# Recognizing a strand edge in an HsdR N-terminal domain protein

A histidine on an exposed strand edge marks this site, offering its backbone for hydrogen bonding and its ring for side-chain contact. It belongs to the target, a type I restriction enzyme HsdR N-terminal domain-containing protein from Bacteroidota, and the binder is a 92-residue minibinder. All structures and outcomes here are computed, and none has been tested by experiment.

Target sequence: MQKLNLPEYGFRVKVNPAGRFVLDIFRRKYVLFTPEEEVRQRFAWFLAREMGYPASLMMTEQSLKLNEMTWRCDILVHKPAGFPAVLVECKAPGVRITRETFDQVARYNLVFRVRYLMVTNGLSHYCCRVDFGLQKVVFLEEIPSYDSLE

Starting binder: GKYKVRVRYRYKDDPEYPFDKFVEVGDDLEEFLKVTDDIIDEVFDSLEDGVKFKMRIMIEEPDGEKFYINFYGEASDEAKENTKQAVRDFLQ

The two are predicted to dock like this:
Amino acid sequence: MQKLNLPEYGFRVKVNPAGRFVLDIFRRKYVLFTPEEEVRQRFAWFLAREMGYPASLMMTEQSLKLNEMTWRCDILVHKPAGFPAVLVECKAPGVRITRETFDQVARYNLVFRVRYLMVTNGLSHYCCRVDFGLQKVVFLEEIPSYDSLE
Amino acid sequence: GKYKVRVRYRYKDDPEYPFDKFVEVGDDLEEFLKVTDDIIDEVFDSLEDGVKFKMRIMIEEPDGEKFYINFYGEASDEAKENTKQAVRDFLQ
């Protein structure tokens, strides 16, 4: 696997004839350990261990549903009140992140209205805050800590 | 307007920024990428091996749009090249 620009964490890995699997503590099951899955797992652990995100409020590979629309989210973080506050899109390290990446995420978010959007391919990491009144996204200087989320 | 770049890093758990460099470059993308590469080289030349760091790259394009790219981890030649490539991928 390519070296990532994220801290290494001690993941539990299982190997069998079907492949390599990693324990996803958020889904409580082993999942196929692909390059994209490594990014998802490392970024989720980064948020939890380094940025103060409560693991109990984080979900991986979850769908948001509203008015018959579905958005499959790589990582979803809720506020204690239960509404979604942060959505993370994870890409494999070989996938470029461009401005068009954010246009796609923003279009889905017109419906689901999550305030904080993050994108990572494990090599570079971005966070935007959505201003729904001005219908624009603002790139944040850093990935915010959980306590700084409005 | 001008391309502008600011690169700064700090070590994990240390609020001080031992590196913080800001440069304005004209409106030529290739010149901007060259300048940015040089700054990234300076960062990785100054980083302590085996120590976790956080790095931020702010890019302002000639039209005034600002972007922030974050990098976390430890210094390595691979991390340096990945950083340079990420900037190129975002701007091109």

The histidine is H125. The binder's fourth strand pairs with it and runs past the target's F139, E141 and I143, while the binder's second helix lies against target residues R96, R99 and F102. Each candidate is built on the current lead, initially the starting binder, and compared with it. Substitutions always refer to the binder.

## F71Y

F71Y, in the fourth strand, brings a large predicted loss. The original phenylalanine rests against the target's L123 and S124, but with tyrosine the complex cannot be modelled with confidence. There may be no room or polar partner for the hydroxyl, though no reliable structure is available to show this. The lead keeps F71.

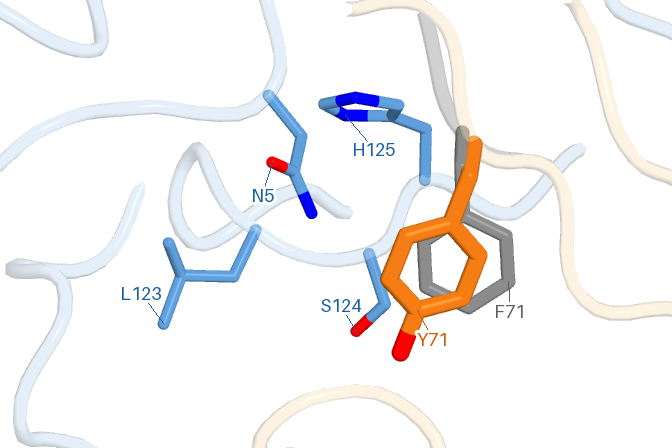
F71Y near the target's L123, S124 and H125, with the old side chain gray, the new one orange and target residues blue. Here and below, any dashes link polar atoms that lie close in one sampled model; only those that persist from model to model count as bonds in the text.

## F67Y

The same exchange earlier in the strand, F67Y, is computed to be favorable. Either ring lies against the target's R99 and F139. Elsewhere, binder E65 gains a salt bridge to target K136, and binder L91 a backbone hydrogen bond to R99. A hydroxyl plausibly suits this partly polar setting, although it shows no new bond of its own. This candidate becomes the current lead.

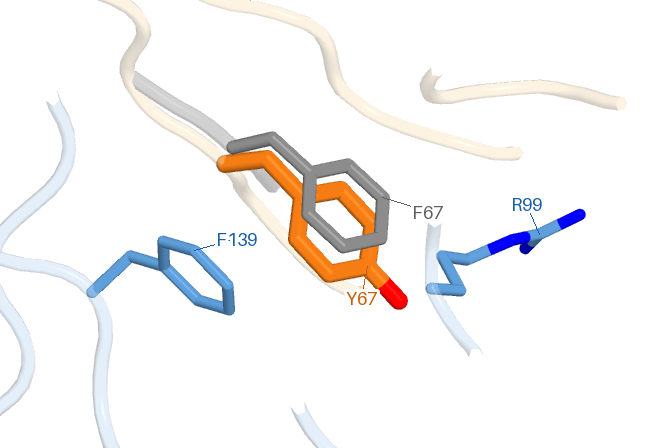
F67Y beside the target's R99 and F139.

## N70L

N70L, in the middle of the fourth strand, is favored by the calculation. Leucine preserves the backbone pairing and contact with target H125. It gives up asparagine's hydrogen bond to the backbone of E141 but settles against E141, E142 and I143, and this broader nonpolar contact probably explains the gain. Binder Y68 also acquires a hydrogen bond to E141, while a few other contacts lapse, including the new E65 salt bridge. L70 is carried forward.

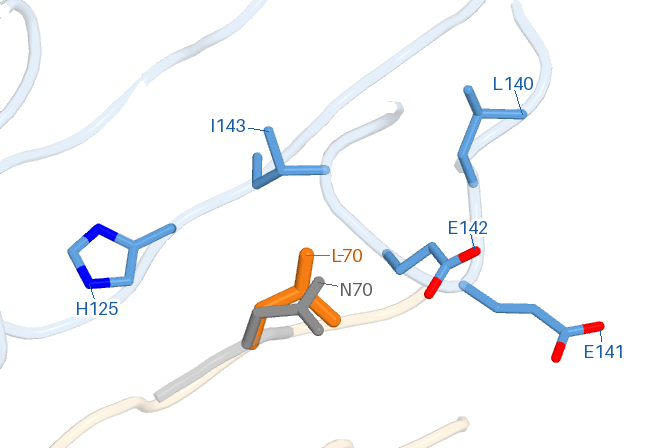
N70L among the target's H125, E141, E142 and I143.

## R56A and Y72F

Together, R56A in the third strand and Y72F in the fourth give a predicted gain. Alanine surrenders the arginine's salt bridge to target E141 and only grazes that residue. F72 keeps the tyrosine's contacts with the target's F46, H125 and I143 and adds L6. Removing a hydroxyl may suit that largely hydrophobic patch, but neither substitution is tested alone, so the credit cannot be divided. Both enter the current lead.

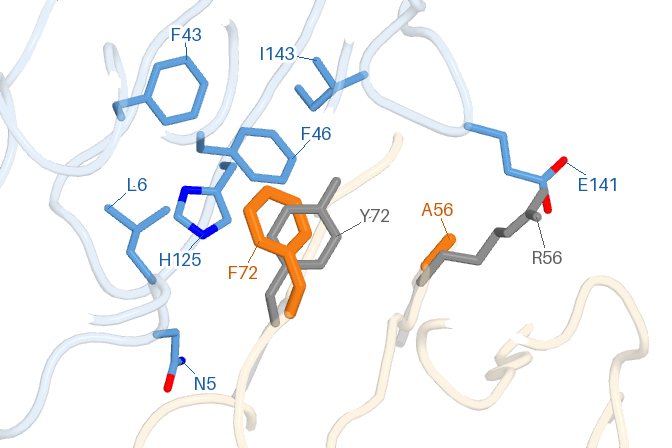
Y72F and R56A with the target's L6, F46, H125, E141 and I143.

## R10Y and A86H

Pairing R10Y in the first strand with A86H in the second helix is expected to hurt. R10 only brushes target E142, and Y10 finds no lasting partner. H86 presses against the target's L123 and S124, where alanine had little contact, and binder N82 loses touch with L123. The histidine may crowd the helix, but either substitution could be responsible, and neither is kept.

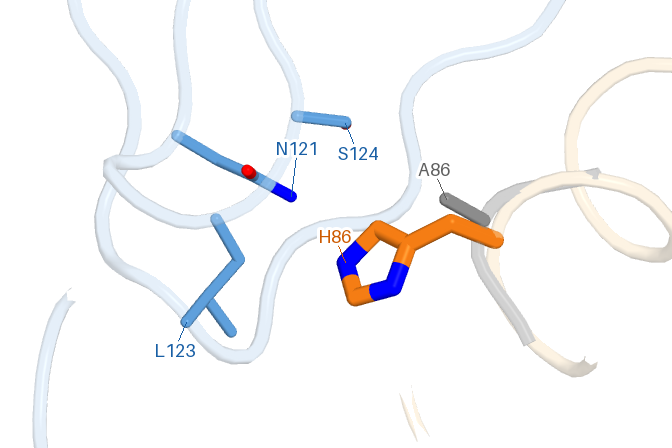
A86H next to the target's N121, L123 and S124.

## E74A and A79M

E74A in the fourth strand, combined with A79M in the second helix, leaves the prediction essentially unchanged. Position 74 has no persistent target contact in either form. Methionine reaches target N5 more fully than alanine does, while binder N82 again loses L123. The added contact at the rim brings no net benefit in this pair, and the lead stands.

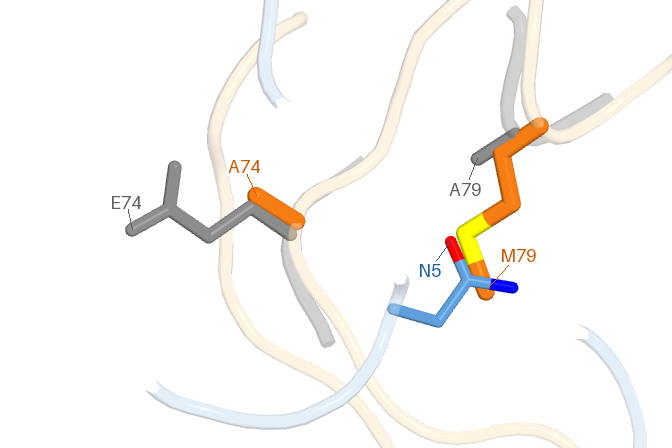
A79M and E74A, with the target's N5.

## F90L

F90L, near the end of the second helix, is computed to be neutral. Phenylalanine touches the target's T98, R99, F102 and Y126. Leucine retains the Y126 contact and makes a backbone hydrogen bond to R99, while several contacts elsewhere disappear. The contacts do not explain why this costs so little, but a smaller hydrophobic group seems sufficient. F90 stays.

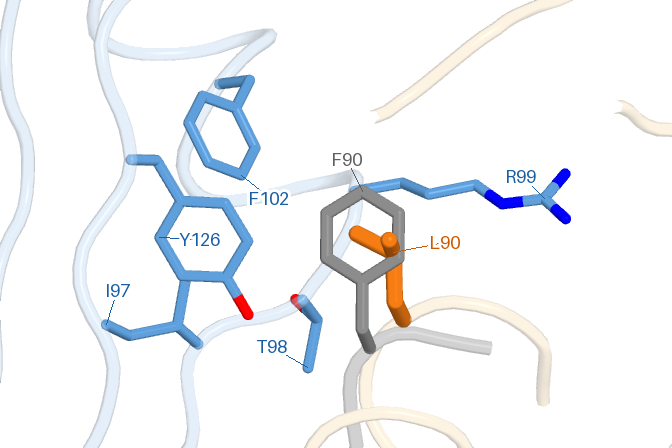
F90L facing the target's T98, R99, F102 and Y126.

## N82S

The calculation is indifferent to N82S, also in the second helix. Asparagine leans on target L123, whereas serine hydrogen-bonds to target N5. One peripheral interaction appears to substitute for the other, and the current lead is retained.

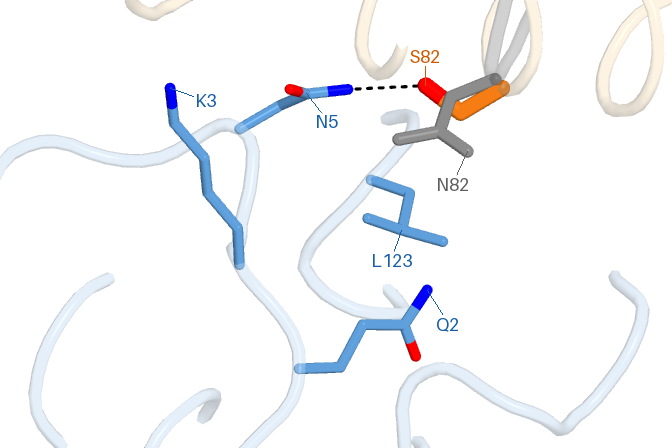
N82S near the target's N5 and L123.

## Y67D

Y67D is disfavored by the calculation. Aspartate forms a salt bridge with target R99 and still touches F139, but the ring's contact with R99 is gone, as is the backbone hydrogen bond from binder L91. Charge pairing apparently cannot replace a broad aromatic face against this arginine. Y67 remains.

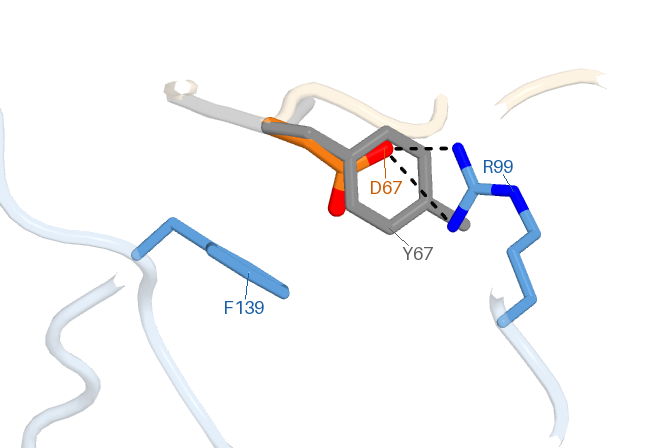
Y67D beside the target's R99 and F139.

## E61D

Shortening a third-strand acid with E61D makes no appreciable predicted difference. Both side chains form a salt bridge with target R99, though only glutamate also lies closely against it. That extra contact seems to matter little, and the lead keeps E61.

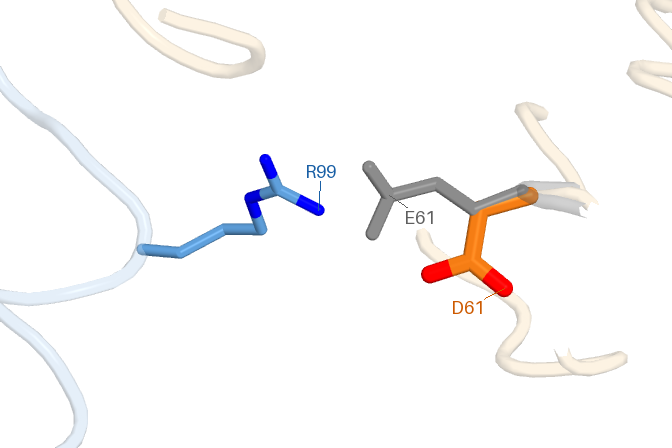
E61D with the target's R99.

## F22L

F22L, in the second strand, is expected neither to help nor to hurt. Neither residue maintains contact with the target, so this candidate says little about recognition. It is not adopted.

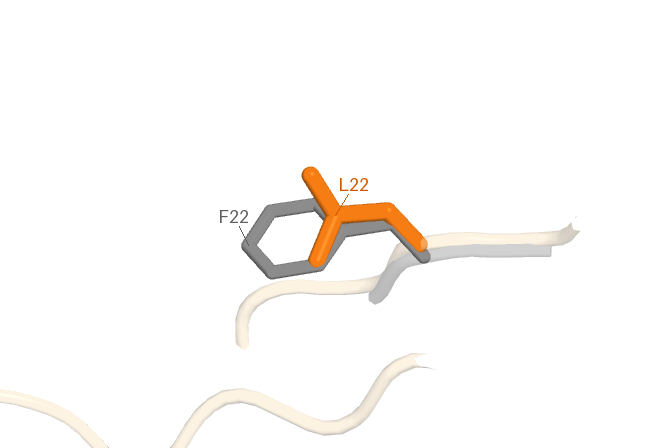
F22L, with no target residue close enough to be drawn.

## F90Y

F90Y produces a predicted loss. Tyrosine meets the same target residues as phenylalanine: T98, R99, F102 and Y126. However, binder Y67 and L91 both lose their interactions with R99, which gains a salt bridge to binder E65. Since leucine is tolerated here and also disturbs Y67, the likelier cause is a hydroxyl poorly accommodated in a mostly nonpolar pocket. F90 is kept.

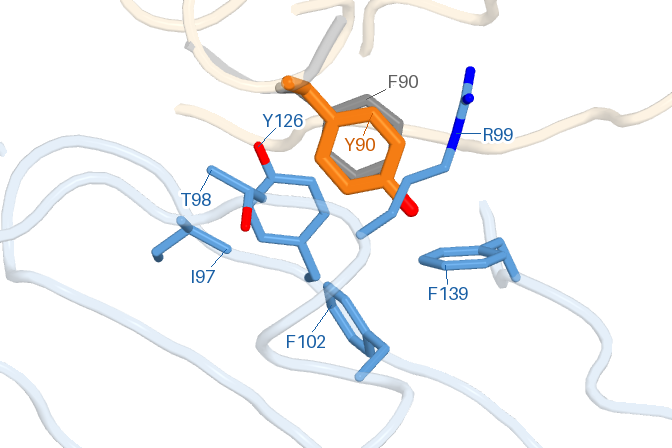
F90Y facing the target's T98, R99, F102 and Y126.

## E61I

With E61I, the computed result is about level with the current lead. Isoleucine cannot form the salt bridge and has only marginal contact with target R99. Taken with E61D, this suggests that the ion pair contributes little, perhaps because water competes for both charges. The lead is unchanged.

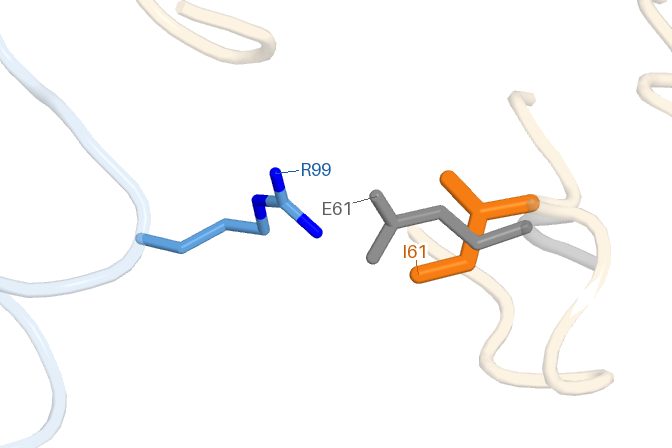
E61I with the target's R99.

## L70R and E78D

L70R in the fourth strand, made with E78D in the second helix, is computed to be unfavorable. Arginine stays paired with target H125, hydrogen-bonds to the backbone of E141 and forms a salt bridge with E142, but lacks leucine's close fit against E141 through I143. D78 loses the glutamate's faint contact with target Q2 and K3, and binder Y67 and L91 disengage from R99. A nonpolar preference at position 70 would fit both this result and N70L, although E78D may contribute. Neither substitution is carried forward.

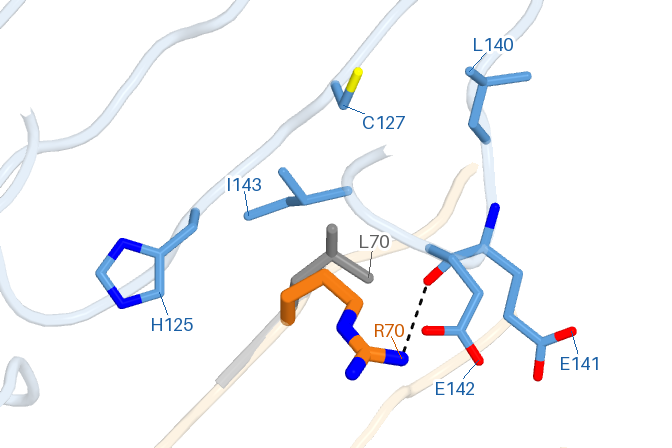
L70R among the target's H125, E141, E142 and I143.

## F72L

F72L registers as neither a predicted gain nor a loss. Leucine holds on to the target's F46 and H125 but no longer reaches L6 or I143, while binder R10 gains a salt bridge to target E142. An aromatic ring appears optional in this hydrophobic patch. The lead retains F72.

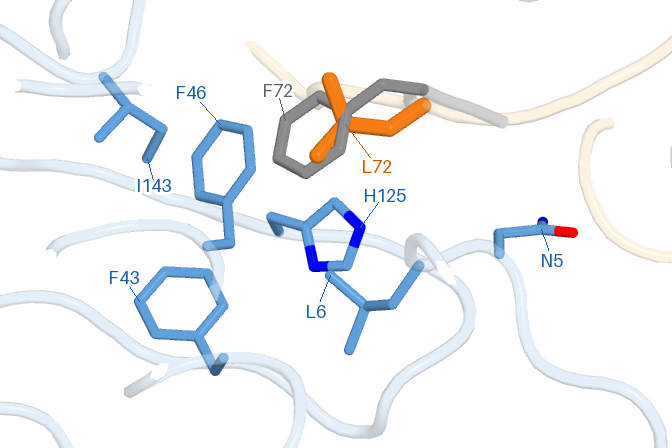
F72L near the target's L6, F46, H125 and I143.

## The resulting design

The best design carries F67Y, N70L, R56A and Y72F. It represents a large predicted gain over the starting binder, and its interface is modelled with confidence.

Final binder: GKYKVRVRYRYKDDPEYPFDKFVEVGDDLEEFLKVTDDIIDEVFDSLEDGVKFKMAIMIEEPDGEKYYILFFGEASDEAKENTKQAVRDFLQ

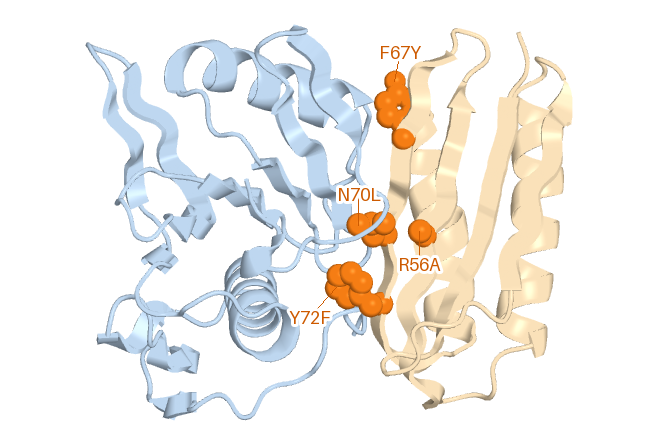
The whole final complex, with the target pale blue, the binder pale orange and side chains that differ from the start as orange spheres.

## What this target wants

The predictions favor a binder strand that pairs with target H125 and covers the surrounding surface with mostly hydrophobic side chains. On the binder, position 67 does best with tyrosine against R99 and F139, and position 70 with leucine against H125 and E141 through I143. Position 71 favors phenylalanine beside S124. Phenylalanine or leucine serves both at position 72, near F46, and at helix position 90, near Y126. Binder Y68, I69 and D89 also contact the target, but their preferences are untested.

The calculations argue most strongly against tyrosine at 71, and also against tyrosine at 90 and aspartate at 67. Arginine at 70 and histidine at 86 are suspect, though each is tried only alongside another substitution. Salt bridges are a poor guide here: those from positions 56 and 61 appear dispensable, and new ones from 67 and 70 accompany predicted losses. The modelled interface mainly rewards well-fitted side chains, with hydroxyl groups judged position by position.